Q: The target is an HTH-type FeoC domain-containing transcriptional regulator from Turicimonas, possibly just one domain: MTLSELKILVQERGQISLKELSLHFGSDESAIEAMMDRWIQKGLVKKVEPTKAQCSGCAFCGDDARFHYEWIGPRVVKFVNK

The starting antibody Fv is: VH: QVQLQESGPGLVAPSQSLSITCTVSGFTYKFDLDNWVRQPPGKGLEWLGMINYFGRTFYNSALKSRLSISKDNSKSQVFLKMNSLHTDDTARYYCARAYGILLAYWGQGTTLTVSS VL: DIVLTQSPASLSASVGETVTITCRASGNSENAVAWYQQKQGKSPQLLVYYAKELADGVPSRFSGSGSGTQYSLKINSLQPDDFGSYYCQHRGPRTYTFGGGTKLEIK

The predicted pose of the binder on its target:
């Protein structure tokens, strides 16, 4: 897991939970938190504290949901051919 | 609608190598992990490994020395390679796409027979 | 890695009966447990996730329960379409692990 990969995933999702990041990269949540501080300090990502689980049927939402990260940097225009 | 379809050689001799391709279509989210699972005839499911969008792989530790998973995101394909095949590797091989902790989408599988 | 021990390995029951299948984990699974149904000749289908949540379209006669190291799948009022194999599954940080399976035969 690199700082760049972490940024790309948060930017593409718009928002993503700490738990989902941990599962995607196979990395400890504490390691992800430490690396994400770089993007928070640069003003590209913000950390949003957990609220009560509001997402019914969501595989990443539940009573043990952690906080999530939100992309607050510039939006990238993409040209997708698929 | 999301679809996964496996294609492979069907019959392979012992000691040779297996290559199976999973073609994935119809999904809008690209960061879910792709998995390989096998099932010997009359037996249970065995997880083999998975690959993330960036190409990072995780393997069943018992089989890791013989497995290689790779992908081509531009073709929406995931590849399984397995070396040094034994008759015990005879099974139906599935690809499955994760959704969180779930294996939510499964292909129909392809049968591999390892026989002289 | 977490080892899942599933019991019973096989089970025969009549239509209308209630059955329970258990899955014991070798360590705390943090409710990262799912249940799958596999009908003869078909791919596995998700039934339950996070130990107790029903997947979309699954009849309410199915229910999951448990926490820590003990998990159960209960099927009330068995229907003919319920026969097949059932698997529990755990998601660790870098792995998926399946239980050994339970073959359910309907009389």

Where does it sit?

A: Against helical target residues including E5, L9, E12, R13, L23 and H24, and loop residues G26, G57 and A59. Numbering runs sequentially along each chain. Antibody residues are marked heavy or light, and the rest are the target's. All structures and binding effects are computed, not measured, and may be mistaken.

Q: What does heavy F31L do?

A: This CDR-H1 phenylalanine lies against L9, E12 and H24, with a backbone hydrogen bond to H24. The change is predicted to weaken binding. Leucine keeps L9 and E12 but loses H24, and the pose shifts, taking heavy Y99 and heavy L102 off A59. The ring may steady this arrangement.

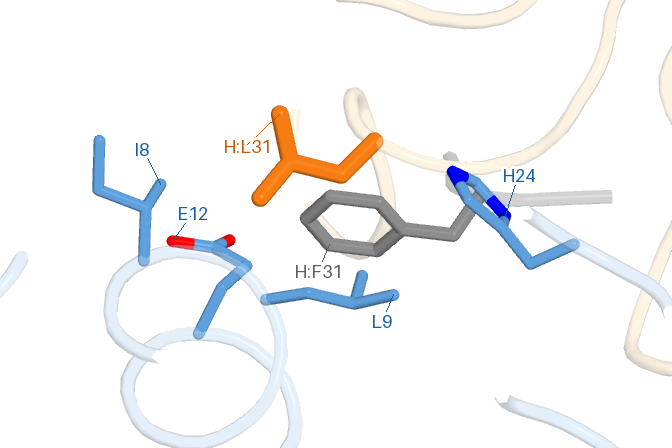
Heavy F31L near I8, L9, E12 and H24, with the old side chain gray, the new orange and the target blue. Each close-up shows one of several predicted models, with close polar atoms joined by dashes; the discussion ignores those that don't recur across predictions.

Q: Heavy Y99A with light R94Q?

A: Heavy Y99 in CDR-H3 rests on A59, while light R94 in CDR-L3 touches G26 and hydrogen-bonds to its backbone. The mutant falls far behind in the prediction. No reliable pose emerges, and either change could be responsible.

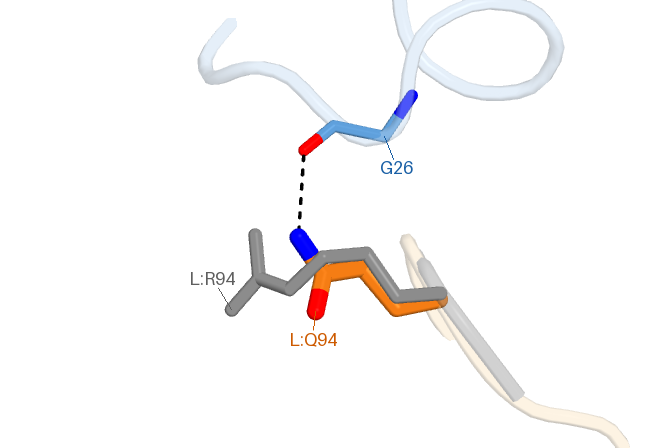
Light R94Q beside G26.

Q: And light R94N alone?

A: It replaces that same arginine at G26, and is predicted to diminish binding sharply. The docking becomes uncertain. Asparagine is probably too short to reach the backbone there.

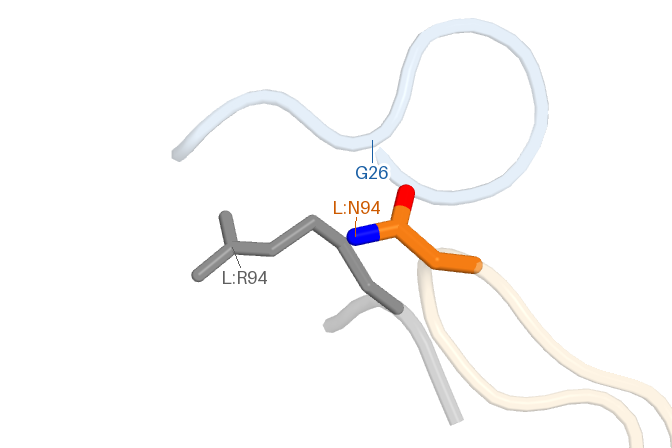
Light R94N beside G26.

Q: Heavy L33P with heavy I101L?

A: Heavy L33 in CDR-H1 leans on H24, and heavy I101 in CDR-H3 grazes L23. The pair is predicted to be very damaging, leaving no dependable pose. Proline might distort the loop, but its effect is not isolated.

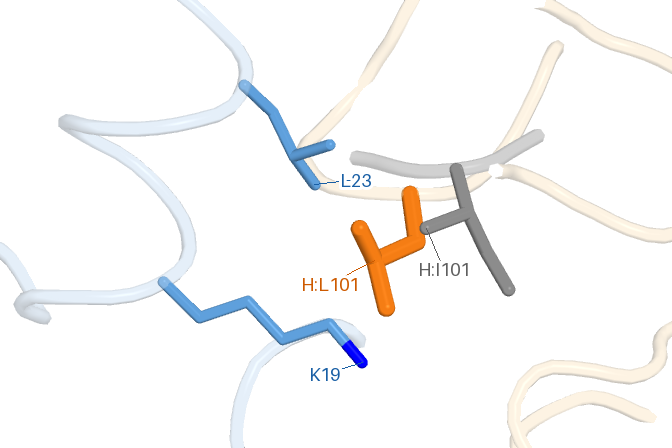
Heavy I101L near K19 and L23.

Q: Heavy K30R with light R91I?

A: Heavy K30 in CDR-H1 forms a salt bridge with E12. Light R91 in CDR-L3 lies along L23 and hydrogen-bonds to its backbone. This mutant underperforms in silico, and its placement is unclear. Isoleucine cannot donate a side-chain hydrogen bond, though the heavy change may also contribute.

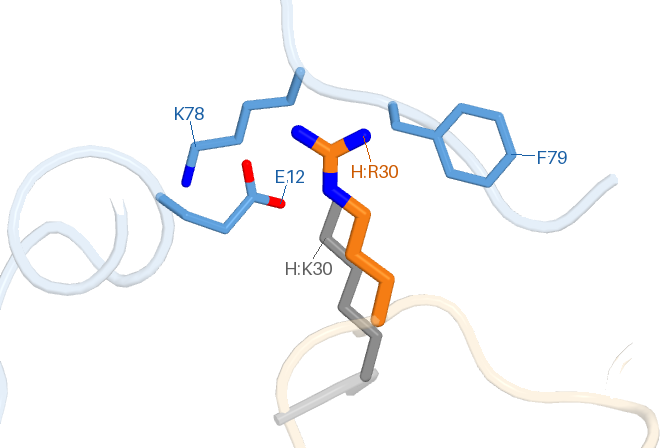
Heavy K30R with E12, K78 and F79.

Q: What about heavy L33H?

A: The leucine against H24 gives way, and binding is predicted to weaken greatly. No convincing complex forms. A rigid, polar ring may fit poorly where a nonpolar branch sat.

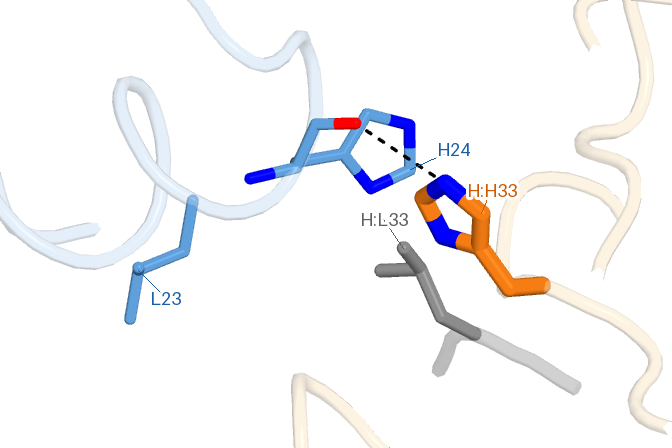
Heavy L33H near L23 and H24.

Q: Heavy L33K?

A: Again the contact at stake is H24. Lysine comes out far behind in the prediction, without a settled pose. Burying a charge there is plausibly costly.

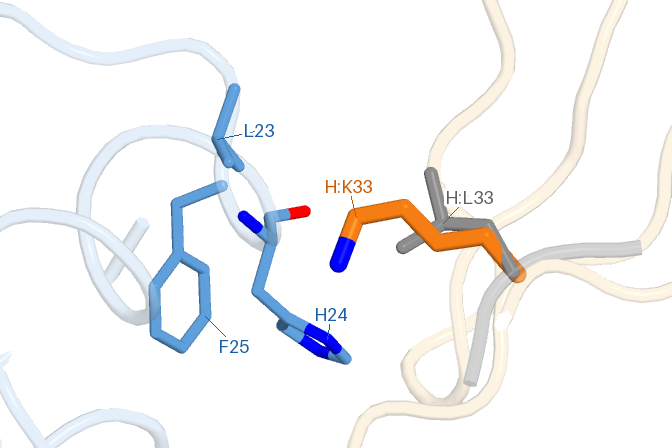
Heavy L33K, overlaid on the parent's pose, near L23, H24 and F25.

Q: Heavy Y53V?

A: This CDR-H2 tyrosine only brushes H24. The change is predicted to be severely damaging, and no trustworthy pose remains. So faint a contact does not explain the result.

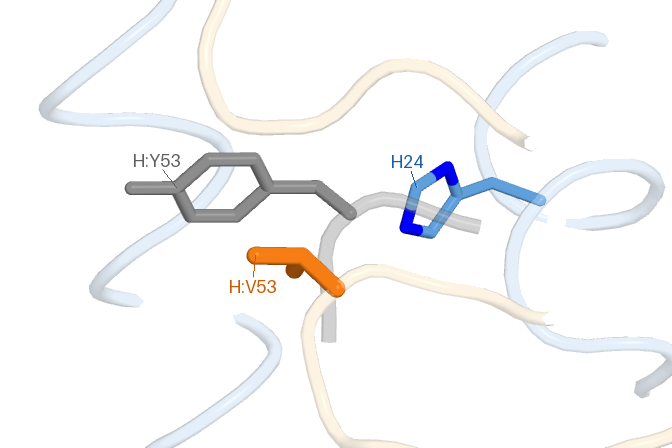
Heavy Y53V beside H24.

Q: Light Y49T?

A: This framework tyrosine hydrogen-bonds to the backbone of G57. Threonine is predicted to be tolerated, with no clear gain, so the parent stays. It makes no lasting target contact, and heavy L102 leaves A59, suggesting that these contacts contribute little.

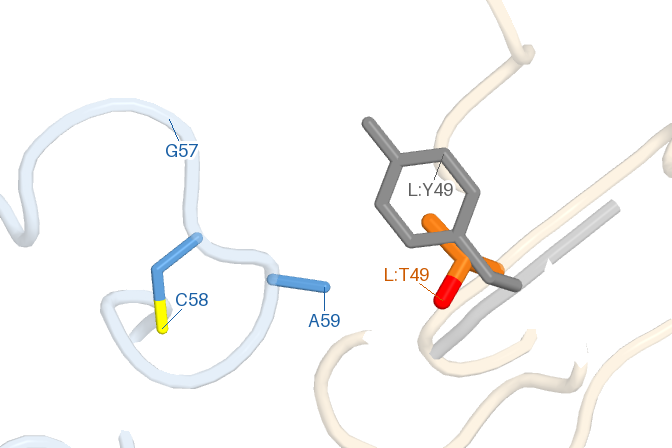
Light Y49T near G57, C58 and A59.

Q: Heavy F54M?

A: This CDR-H2 ring nestles among E5, I8 and F25. The mutant underperforms badly in silico and cannot be placed with confidence. Flexible methionine, although hydrophobic, probably cannot replace a flat aromatic face.

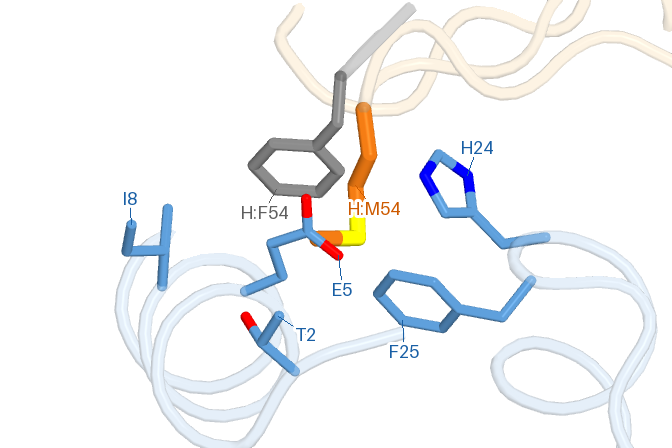
Heavy F54M, overlaid on the parent's pose, with T2, E5, I8, H24 and F25.

Q: Heavy G100H?

A: This CDR-H3 glycine scarcely reaches A59 and F60. The change is predicted to boost binding, and the mutant becomes the parent. Histidine rests against E20 and hydrogen-bonds to it, probably supplying a polar partner that glycine cannot. Heavy F31 leaves H24, its backbone now bonding to R13, and heavy Y99 leaves A59. Heavy D32 gains a salt bridge with R13, though it also sits near the like charge of E20.

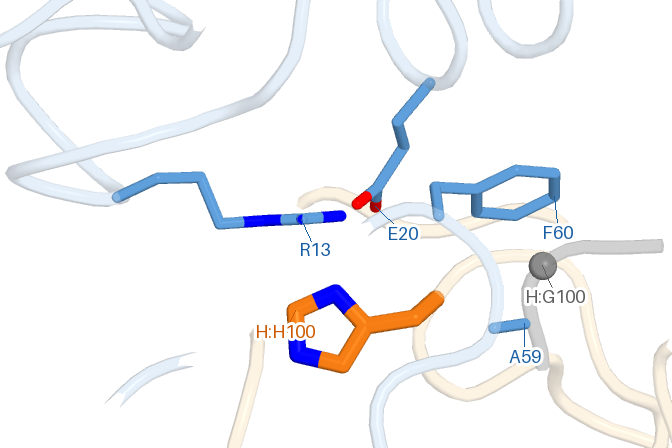
Heavy G100H with R13, E20, A59 and F60.

Q: Heavy F58E with light Y50Q?

A: Heavy F58 in CDR-H2 covers G26. In this parent, light Y50 in CDR-L2 touches D64 and hydrogen-bonds to it. Together the changes are predicted to diminish binding heavily, and the pose is unresolved. Both remove aromatic surface, so the blame cannot be divided.

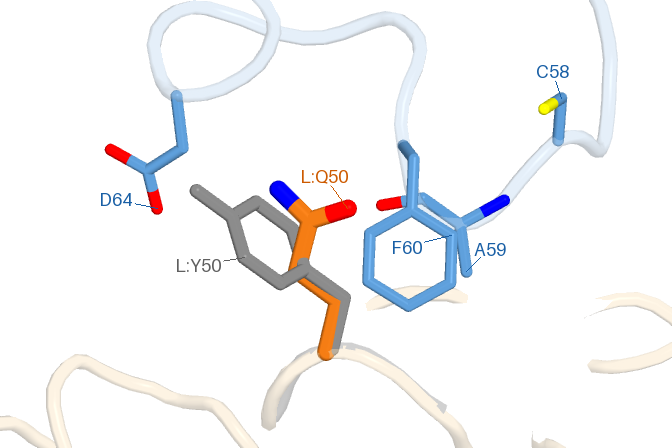
Light Y50Q, overlaid on the parent's pose, with C58, A59, F60 and D64.

Q: Heavy L33G with light R91Y?

A: The leucine contacts H24, and the arginine holds the L23 backbone. The mutant trails far behind in the prediction, with no credible docking. Glycine may leave a gap and tyrosine may miss the backbone, but neither is tested alone.

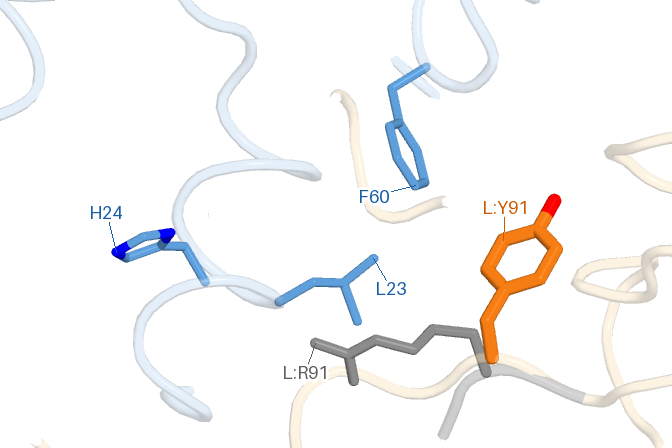
Light R91Y, overlaid on the parent's pose, near L23, H24 and F60.

Q: Heavy F31L with heavy R56H?

A: Heavy F31 now lies on L9 and E12, its backbone bonded to R13. Heavy R56 in CDR-H2 touches M1 and forms a salt bridge with E5. The pair outperforms the parent in silico, and both changes are carried forward.

Leucine keeps the ring's contacts and adds I8. Histidine hydrogen-bonds to E5 and fits against E5 and F25. Heavy Y29 also gains E12, and heavy H100 bonds to R13. Heavy F31L may cost less now that the ring has already left H24, but neither change can claim the gain alone.

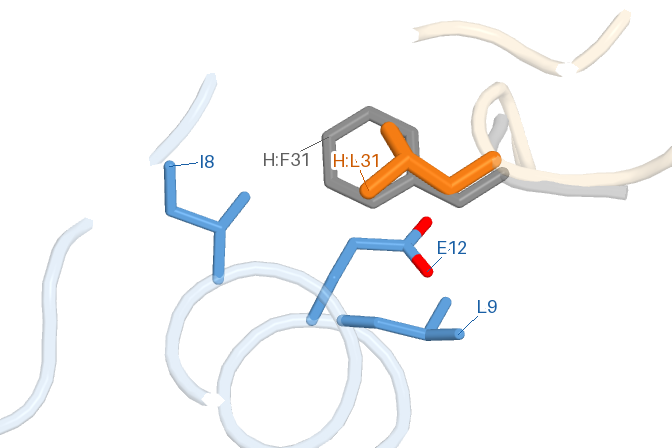
Heavy F31L near I8, L9 and E12.

Q: Light R91K?

A: The arginine still lies along L23, bonded to its backbone. Predicted binding is about unchanged, and the parent is kept. Lysine reproduces both interactions, so a long, positively charged donor seems sufficient.

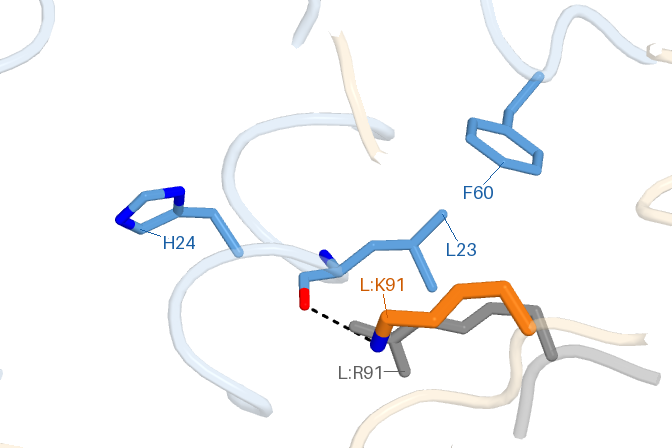
Light R91K near L23, H24 and F60.

Q: Heavy L33N?

A: Leucine still sits against H24. Asparagine is predicted to weaken binding, so it is not kept. It finds no steady contact. Heavy N52 gains a hydrogen bond to the H24 backbone, but heavy Y29 loses E12 and heavy H100 loses R13. Similar size apparently cannot make up for lost nonpolar surface.

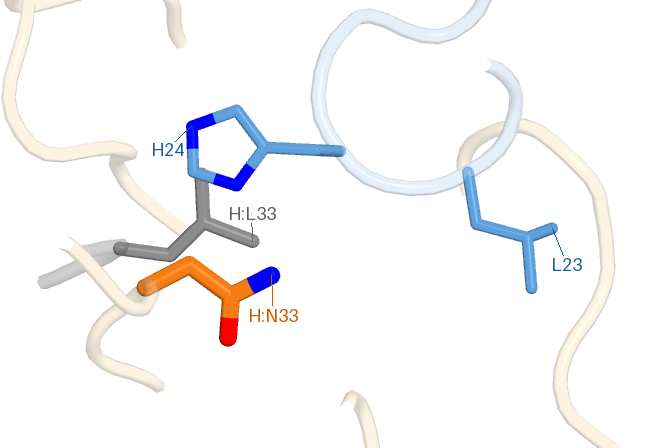
Heavy L33N near L23 and H24.

Q: Which design is best overall?

A: The one carrying heavy F31L, heavy R56H and heavy G100H. It comes out far ahead of the start in the prediction, with a moderately confident interface: VH: QVQLQESGPGLVAPSQSLSITCTVSGFTYKLDLDNWVRQPPGKGLEWLGMINYFGHTFYNSALKSRLSISKDNSKSQVFLKMNSLHTDDTARYYCARAYHILLAYWGQGTTLTVSS VL: DIVLTQSPASLSASVGETVTITCRASGNSENAVAWYQQKQGKSPQLLVYYAKELADGVPSRFSGSGSGTQYSLKINSLQPDDFGSYYCQHRGPRTYTFGGGTKLEIK

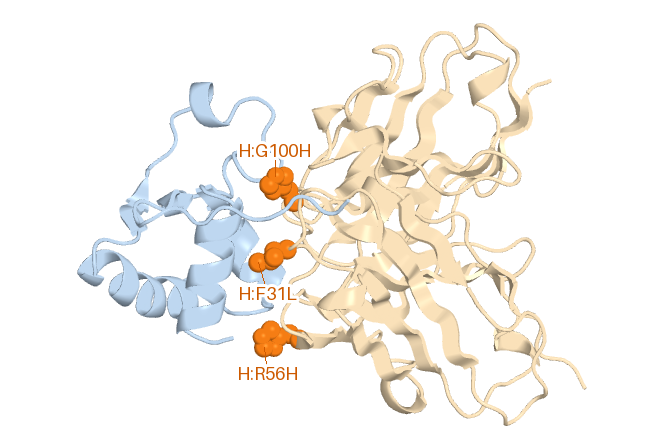
The final complex, target pale blue and antibody pale orange, with side chains that differ from the start as orange spheres.

Q: What does this target want from a binder?

A: The predictions favor leucine at heavy 33 against H24, an aromatic ring at heavy 54 against I8 and F25, and histidine at heavy 100 to bond with E20. With that histidine present, they favor pairing leucine at heavy 31, by I8 and L9, with histidine at heavy 56, by E5. Long, positive donors suit the target's exposed backbone: arginine or lysine at light 91 for L23, and arginine at light 94 for G26.

They disfavor polar or charged residues at heavy 33, shortening light 94, and giving up the rings at heavy 53 or heavy 54. Removing the rings at heavy 58 and light 50 together also fares poorly, whereas light 49 appears forgiving.